A nanobody against a bacterial corrinoid adenosyltransferase

An asparagine in a helical stretch of this bacterial corrinoid adenosyltransferase stood out in the binding site, because several side chains of the starting nanobody converged on it. The structures here came from modeling rather than experiment, so every effect on binding should be read as a prediction.

The target sequence: MTKKDKVMTRGGDKGETSLVDGSRIAKSSLRVNAYGTVDELNSVLGLVRCENLPDGLNDKILQLQNELFDLGCELATPAESAMAKNIPNVRQQQVDLLEQWLQETNDQLEPAGTFVLPGGSRASAALHLARTVTRRCERQLVALVESGEQINPCCLKFLNRLSDLCFVWARQCNDNGRSDVRWQPGPHIDD

The starting nanobody: QVQLQESGGGLEQPGGSLRLSCATSGVTVSRAIMGWYRQAPGKQRELVATFSMTGKGNYADFVEGRFTISRDNAKNTVYLQMNGLRPEDTAVYYCHAAELSPGGLEWLHYWGQGTQVTVSS

Modelled complex:
């Protein structure tokens, strides 16, 4: 009989979890918050992939999901750990690819003119959620760095670019911006 | 149930060779970080070698190119080929697996019972 996956571990019942080197840390720590939020972002991208997307976008997001899983594992691994060499790390080439995708996508968009509200197509709404969760990942990663942890700078660069990429993809999913929901400042304020 | 069973230890002369095996069940060696640790009497357990999730062998500095970790996915088994043995290599050698839980980013850790390696002085 094929062995079934063990989904219940009970190792976390005391508010702690294990890192790759066997050390235990509190689930409320900055490190756990950082990689836990990356996991949440990855889940939101999973929801995006459930929607009707422009050709090629689904595959790019799947690639990002794999890279975010790797990024989460990297964030979960203290730099001084003897096990750190066993974990893939985010590289500049991955950051460069996001910049390329961002430029290529943005070049096809209608100018926005004003701020864009989250909404429009279901895919666009989900990508705007991914954008804001990515920004929360950034804040939590910055907090982890400021606490004195040594973190690969490419991790923050990757997240920073990804939030911008989610924005332009959200607009792409609104007919390249033509169906964006636009902000109207002070619609209830008379002069 | 996860089980890691070491074998292949024994007595050897300086400069000799041994091959340790770690037969596993309940862990898929291709989906885990597999490792070998050792503990000499009165000393702390120390990392010897790991086989990463990307299929790369990593070694402690004291190995100095003498040991090679390898994996046979079909047999679900990990090996440590130990060449150029020295008296300071005398220790109990333990197989270790670090595996991500299916539902999250929690690392599950499993240990074997150990196999004695003795290198005569």
């Amino acid at each position: 009989m094929t062995k079934k996956d063990k989904v219940m571990t009970r190792g976390g019942d005391k508010g702690e979890t294990s890192l790759v080197d066997g050390s235990r840390i509190a689930k409320s720590s900055l490190r756990v918050n950082a990689y836990g939020t990356v996991d949440e972002l990855n889940s939101v991208l999973g929801l995006v992939r459930c929607e009707n997307l422009p050709d090629g976008l689904n595959d790019k997001i799947l690639q990002l999901q794999n890279e975010l899983f790797d990024l989460g594992c990297e964030l979960a691994t203290p730099a001084e750990s003897a096990m750190a060499k066993n974990i893939p790390n985010v590289r500049q080439q991955q950051v460069d690819l996001l910049e390329q995708w961002l430029q290529e996508t943005n070049d096809q968009l209608e100018p926005a003119g004003t701020f864009v509200l989250p909404g429009g197509s279901r895919a666009s709404a989900a990508l705007h959620l991914a954008r804001t969760v990515t920004r929360r990942c950034e804040r939590q990663l910055v907090a982890l760095v400021e606490s004195g942890e040594q973190i690969n700078p490419c991790c923050l660069k990757f997240l920073n670019r990804l939030s911008d990429l989610c924005f332009v993809w959200a607009r792409q999913c609104n007919d390249n911006g033509r169906s964006d929901v636009r902000w109207q400042p002070g619609p209830h304020i008379d002069d | 149930q996860v089980q890691l069973q070491e074998s292949g230890g024994g007595l050897e002369q300086p400069g000799g060779s041994l091959r340790l095996s770690c037969a596993t069940s309940g862990v898929t060696v291709s989906r885990a970080i597999m490792g070998w640790y050792r503990q000499a009497p009165g000393k702390q357990r120390e990392l010897v070698a790991t086989f990463s999730m990307t299929g790369k062998g990593n070694y402690a500095d004291f190995v100095e190119g003498r040991f090679t970790i390898s994996r046979d996915n079909a047999k679900n088994t990990v090996y440590l080929q130990m060449n150029g043995l020295r008296p300071e290599d005398t220790a109990v050698y333990y197989c270790h697996a670090a595996e991500l839980s299916p539902g999250g980013l929690e690392w599950l850790h499993y240990w074997g019972q150990g196999t004695q390696v003795t290198v005569s002085s």

Numbering runs sequentially along each chain, without an antibody scheme. The asparagine was the target's N86, met by the binder's I33 in CDR1 and T50, S52 and N58 in CDR2. CDR3 lay across the target's N-terminal loop and S18 to G22, reaching Y35 and F69 on its helices. Each mutant was built on the best design so far, the reference, and compared with it. Every swap is in the binder.

In T54W+L108V, CDR2's T54 had only grazed the target's P88, while CDR3's L108 had rested on T9. Predicted binding was stronger, and this mutant became the reference. W54 hydrogen-bonded to the target's D70 and lay against D70, C73, I87 and P88, while V108 made no lasting contact. The binder's S52 and K56 gained hydrogen bonds to N86, although N58 lost its own and E106 let go of T9. The indole, offering both a broad face and an NH donor, was the likelier contributor, but neither swap was tested alone.

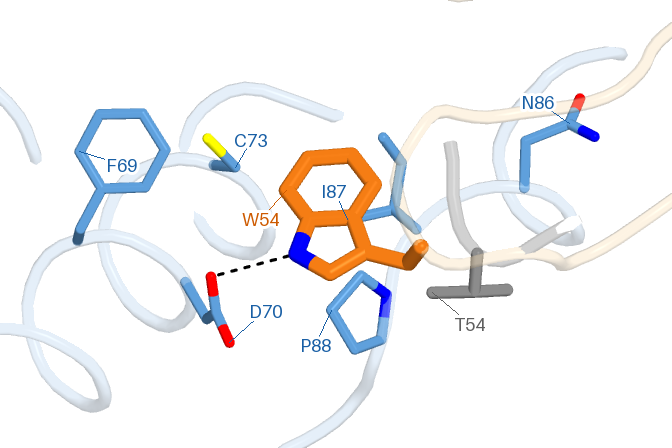
T54W beside the target's D70, C73, I87 and P88, with the old side chain gray, the new one orange and target residues blue. These views use one predicted model apiece and draw its polar contacts as dashes; the text counts only contacts that most of the models share.

I33S+K56Q replaced an isoleucine that touched the target's M83 and N86, and a lysine that lay along N86 and I87 and bonded to N86 through its backbone. Predicted affinity fell sharply, and the nanobody could not be placed reliably. Losing nonpolar surface on both sides of N86 may have been responsible.

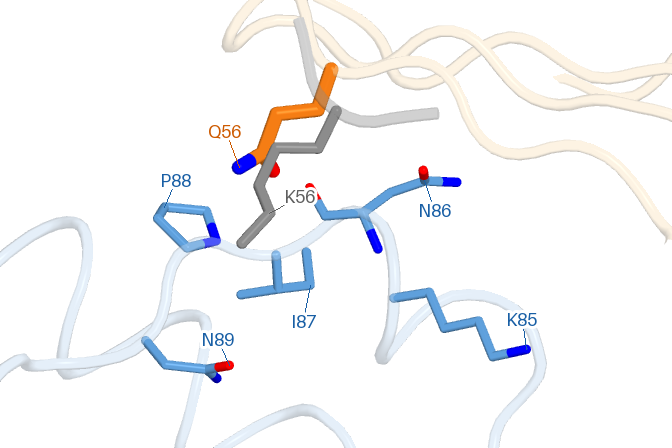
K56Q near the target's K85, N86, I87 and P88.

W54D+K56D exchanged that same lysine along with the tryptophan spanning the target's D70 to P88 patch. The mutant was predicted to bind far more weakly. D54 only brushed P88, D56 held no contact, and the binder's S52 lost its bond to the N86 backbone. Short carboxylates probably could not cover this surface, and the target's D70 may have repelled them.

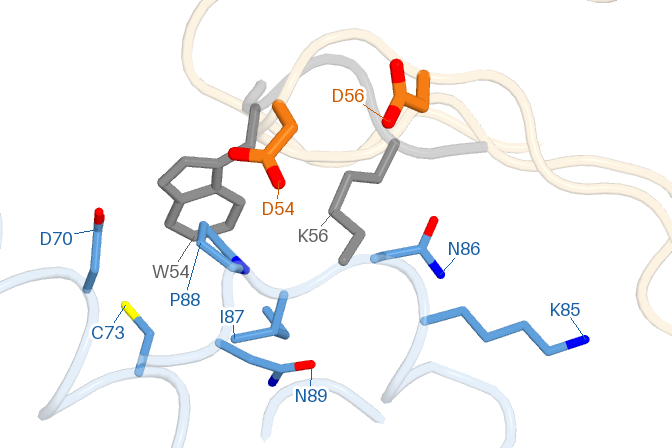
W54D+K56D with the target's D70, C73, N86, I87 and P88.

With I33V+T50N, the residues concerned were I33, against the target's M83 and N86, and T50, hydrogen-bonded to N86. The pair was expected to reduce affinity. Both replacements kept those contacts, but the nanobody shifted, and its W107 left the target's S18, L19 and V20 for M83. Small changes near N86 apparently could dislodge CDR3.

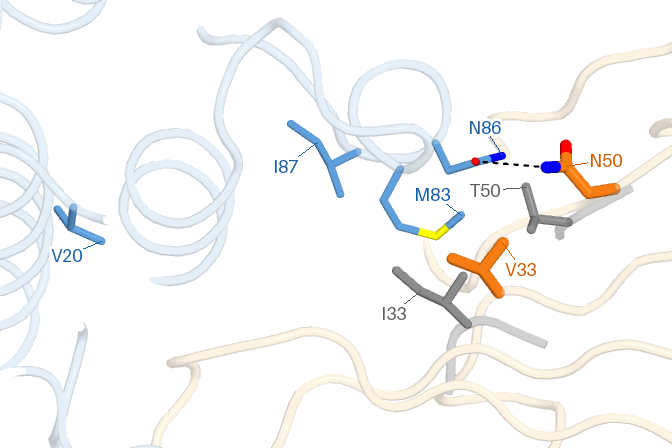
I33V+T50N among the target's V20, M83, N86 and I87.

S52T+W54F altered the serine bonded to the target's N86 backbone and the tryptophan bonded to D70. Predicted binding was much weaker, with no dependable docking arrangement. Phenylalanine lacks the indole NH, and threonine's extra methyl may have crowded N86; either could have mattered.

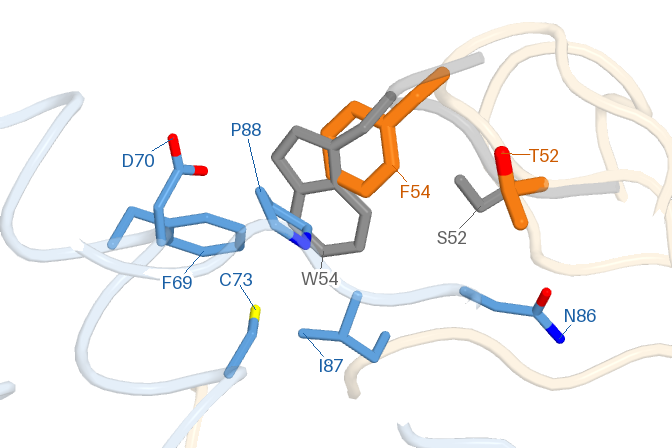
S52T+W54F near the target's D70, C73, N86 and P88.

Before F51A+N58D, F51 scarcely met the target's N86, and N58 touched K85 and bonded to the A82 backbone. Predicted affinity was essentially unchanged, and the reference stayed. A51 remained peripheral. D58 formed a salt bridge with K85, but the bonds from position 58 to A82 and from the binder's K56 to N86 disappeared, which may have canceled any benefit.

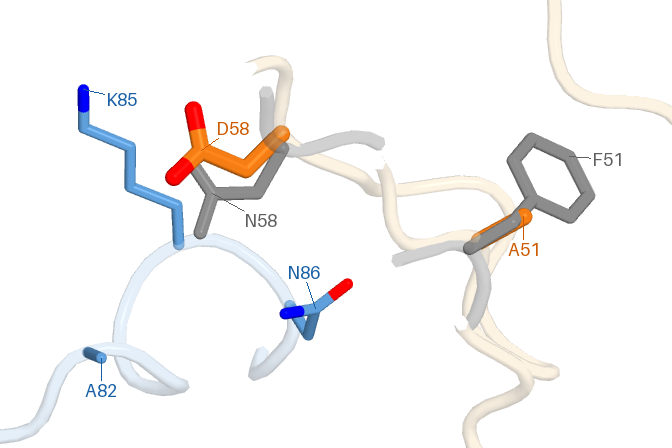
F51A+N58D beside the target's A82, K85 and N86.

S52L+W54R returned to the serine at the target's N86 and the tryptophan over D70 and C73. The swaps were expected to reduce affinity greatly, and no trustworthy complex emerged. Arginine could in principle pair with D70, but leucine brought bulk and no hydroxyl to what looked like a tight, polar spot.

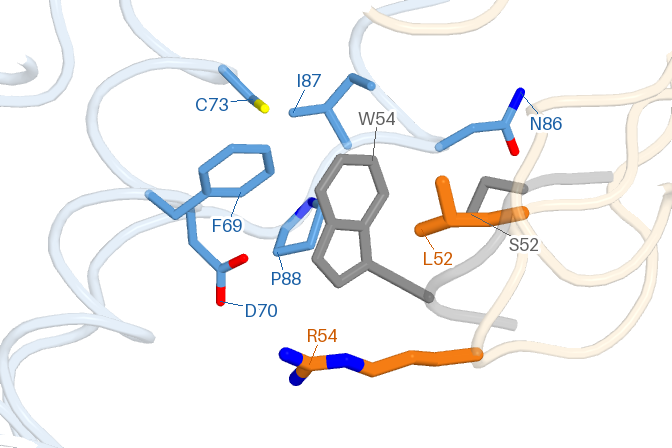
S52L+W54R near the target's D70, C73, N86 and I87.

S52A+L105M removed the hydroxyl that held the target's N86 backbone and replaced a CDR3 leucine resting on Y35 and D39. Predicted binding was weaker. A52 still touched N86 without the hydrogen bond, and M105 lay on Y35 and F69. The binder's W54 withdrew from D70 and C73, suggesting that the serine had helped seat the loop.

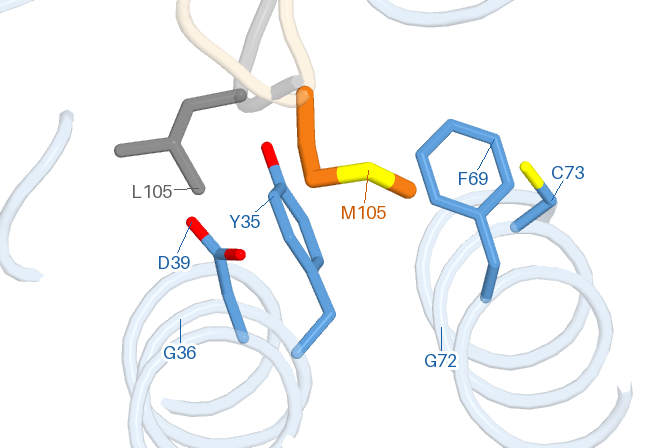
L105M beside the target's Y35, D39 and F69.

G57T+H96Y involved two marginal positions, CDR2's G57 at the fringe of the target's N86 and CDR3's H96 just reaching M83. The mutant was predicted to bind about as tightly as the reference, which was retained. Y96 and the binder's T50 now packed against M83, while T57 stayed marginal. The added packing was either worth little or offset by something the contacts did not show.

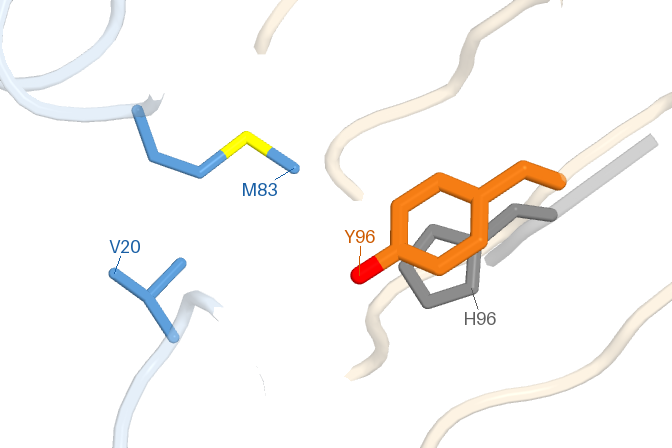
H96Y with the target's V20 and M83.

S52R+G57I changed the serine bonded to the target's N86 backbone and the glycine nearby. A steep fall in predicted affinity followed, and the binding orientation was unresolved. Arginine was plausibly too long for the serine's space, although the branched isoleucine might also have strained CDR2.

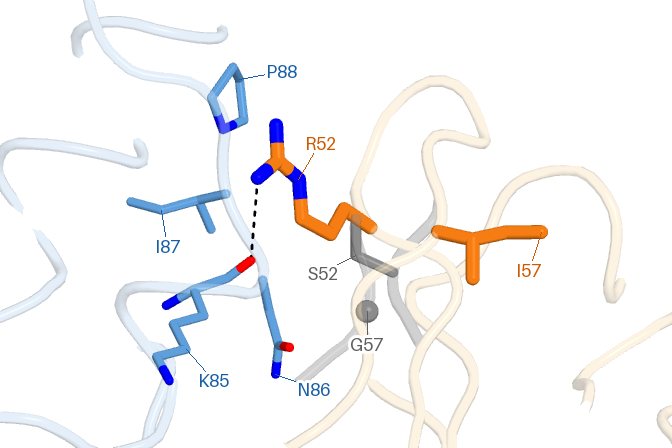
S52R+G57I near the target's K85, N86 and I87.

S52H+E106N combined another swap of that serine with one at CDR3's E106, which formed a salt bridge with the target's R24. Predicted binding was far weaker, again without a credible placement. A ring at position 52 fitted the suspicion of crowding, but the glutamate's charge had been removed too.

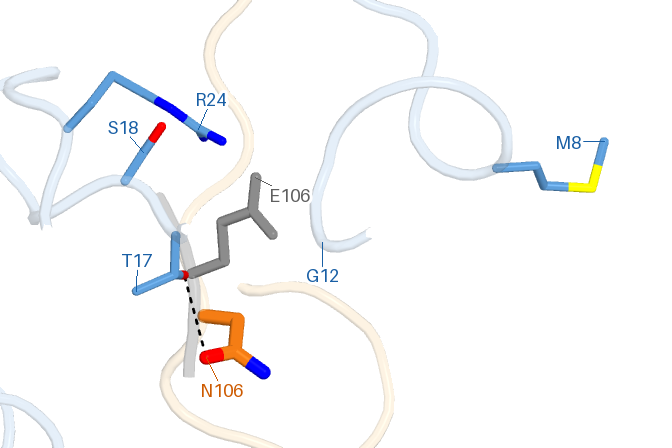
E106N near the target's T17, S18 and R24.

In L105M+H109F, the leucine had covered the target's Y35 and D39, while CDR3's H109 had touched D21 and G22 and bonded to the backbone of L19 and G22. This mutant was predicted to bind much more weakly and found no settled position. Because M105 had previously allowed a defined complex, suspicion fell on F109, whose ring cannot make the histidine's hydrogen bonds.

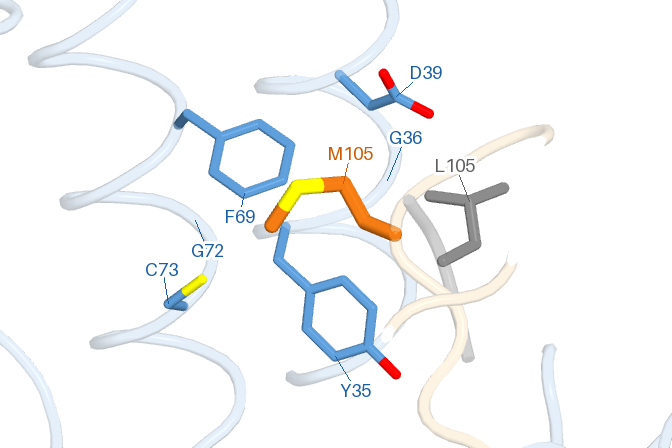
L105M with the target's Y35, D39, F69 and C73.

I33Y+G57V took the isoleucine on the target's M83 and N86 together with the glycine at the edge of N86. Predicted affinity fell a long way. Y33 kept the old contacts and added V20 and I87, while V57 hardly touched the target. The contacts did not explain this, though strain from either larger residue was possible.

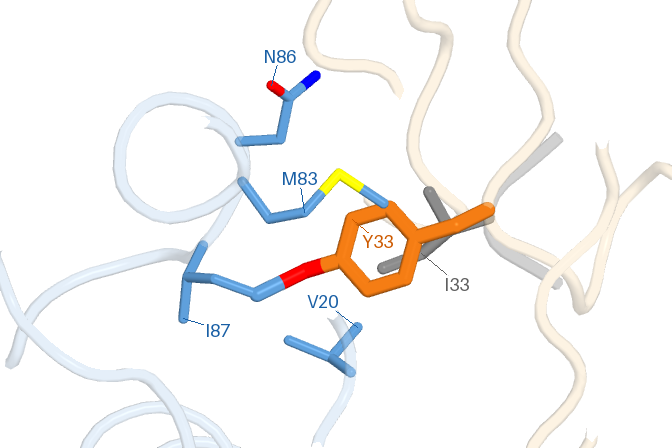
I33Y among the target's V20, M83, N86 and I87.

L105Y+W107Q replaced the leucine on the target's Y35 and D39 and the CDR3 tryptophan that covered L19 and V20 while pairing backbone to backbone with S18. The combination was expected to reduce affinity severely, and its placement was uncertain. Glutamine would cover those aliphatic residues poorly, although a cost from Y105 could not be excluded.

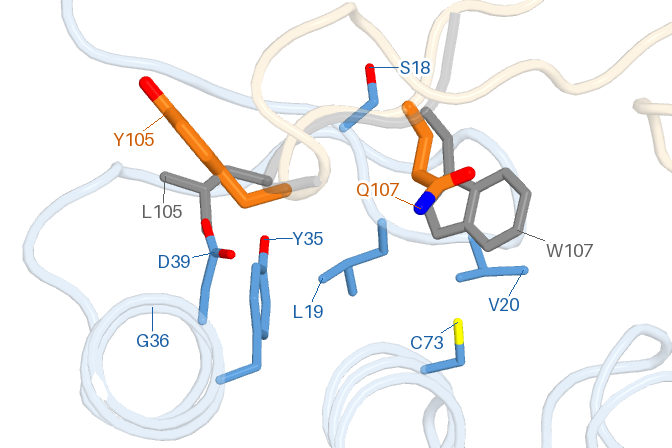
L105Y+W107Q near the target's S18, L19, V20, Y35 and D39.

For F51L+E106H, the phenylalanine had been peripheral to the target's N86 and the glutamate paired with R24. The mutant was predicted to bind more weakly. L51 stayed peripheral, H106 merely skimmed T17 and S18, and the binder's W54 lost D70. Both the missing salt bridge and a resettled CDR2 could have contributed.

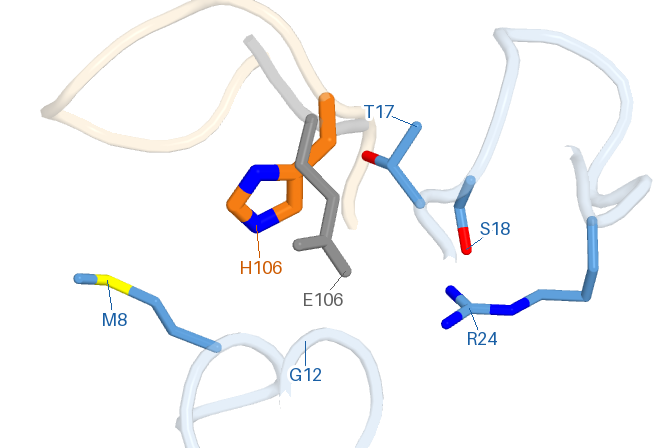
E106H beside the target's T17, S18 and R24.

W54R+L105F swapped the tryptophan on the target's D70, C73, I87 and P88 and the leucine on Y35 and D39. Predicted affinity fell. R54 kept only P88 and made no salt bridge with D70, and the binder's S52 and K56 lost their bonds to N86. F105 extended to F69, G72 and C73, apparently without compensating. That R54 allowed a defined complex here pointed toward L52 as the problem in S52L+W54R.

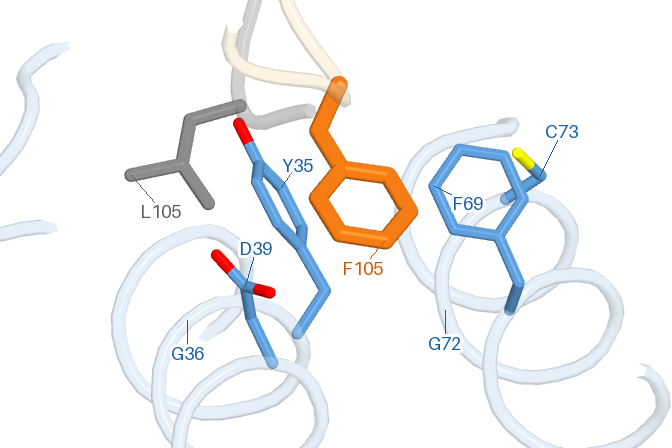
L105F with the target's Y35, D39, F69, G72 and C73.

G57D+H96F revisited the glycine bordering the target's N86 and the histidine barely reaching M83. The mutant was predicted to bind far more tightly and became the reference. F96 packed on M83, the binder's framework L47 met A82, and N58 regained a bond to N86. D57 only grazed K85 and N86. Phenylalanine suits methionine's nonpolar side chain, and aspartate may have felt the charge of K85. Yet Y96 had also reached M83 with no net predicted gain, so neither swap could claim the credit alone.

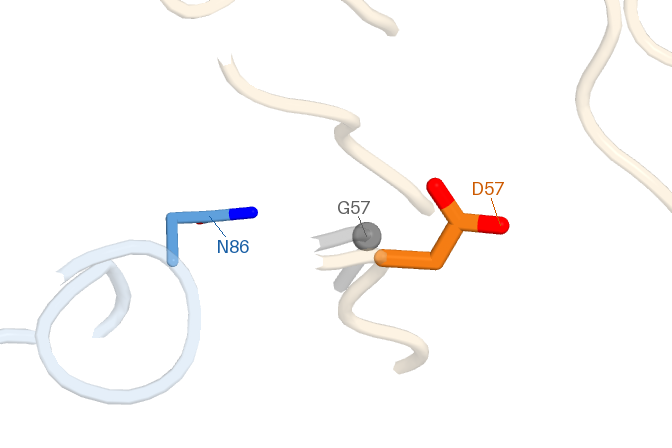
G57D beside the target's N86.

R31G+L105E removed a CDR1 arginine salt-bridged to the target's D5 and the leucine on Y35 and D39. Predicted binding was weaker. G31 made no persistent contact, and E105, despite a backbone bond to T17, sat close to the like-charged D39. The binder's E99 gained a salt bridge with K6, but I33, L47 and N58 lost contacts around A82 and N86. Both swaps were probably unfavorable electrostatically.

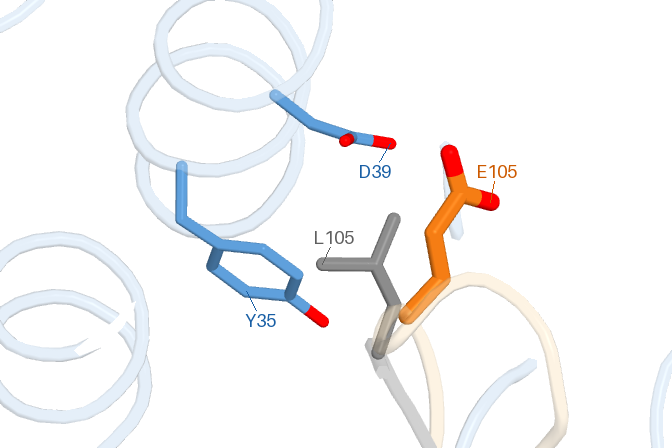
L105E near the target's Y35 and D39.

The best design overall carried T54W+G57D+H96F+L108V. Its interface was confidently modeled, and it was predicted to bind far more tightly than the starting nanobody.

Its sequence: QVQLQESGGGLEQPGGSLRLSCATSGVTVSRAIMGWYRQAPGKQRELVATFSMWGKDNYADFVEGRFTISRDNAKNTVYLQMNGLRPEDTAVYYCFAAELSPGGLEWVHYWGQGTQVTVSS

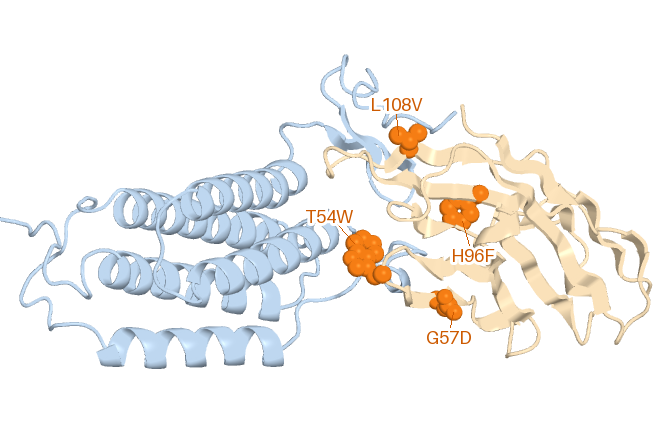
The final complex, with the target pale blue, the binder pale orange and the side chains that differ from the start as orange spheres.

The predictions favored a binder that enclosed the target's N86 with small polar side chains at T50, S52 and N58, flanked by I33 and K56. They favored tryptophan at 54 for the D70, C73, I87 and P88 patch, and phenylalanine at 96 against M83 together with aspartate at 57. In CDR3, the preferred arrangement kept L105 on the target's Y35, W107 over L19 and V20, and a hydrogen-bonding H109 at the backbone around G22. R31 opposite the target's D5 and an acidic E106 also seemed worth keeping.

Since the swaps came in pairs, the warnings remain inferences. The predictions argued against anything larger than serine at 52, changes in size at 33, acids facing the target's D39 or D70, and giving up either interface tryptophan or H109. Extra contacts alone did not reliably strengthen predicted binding.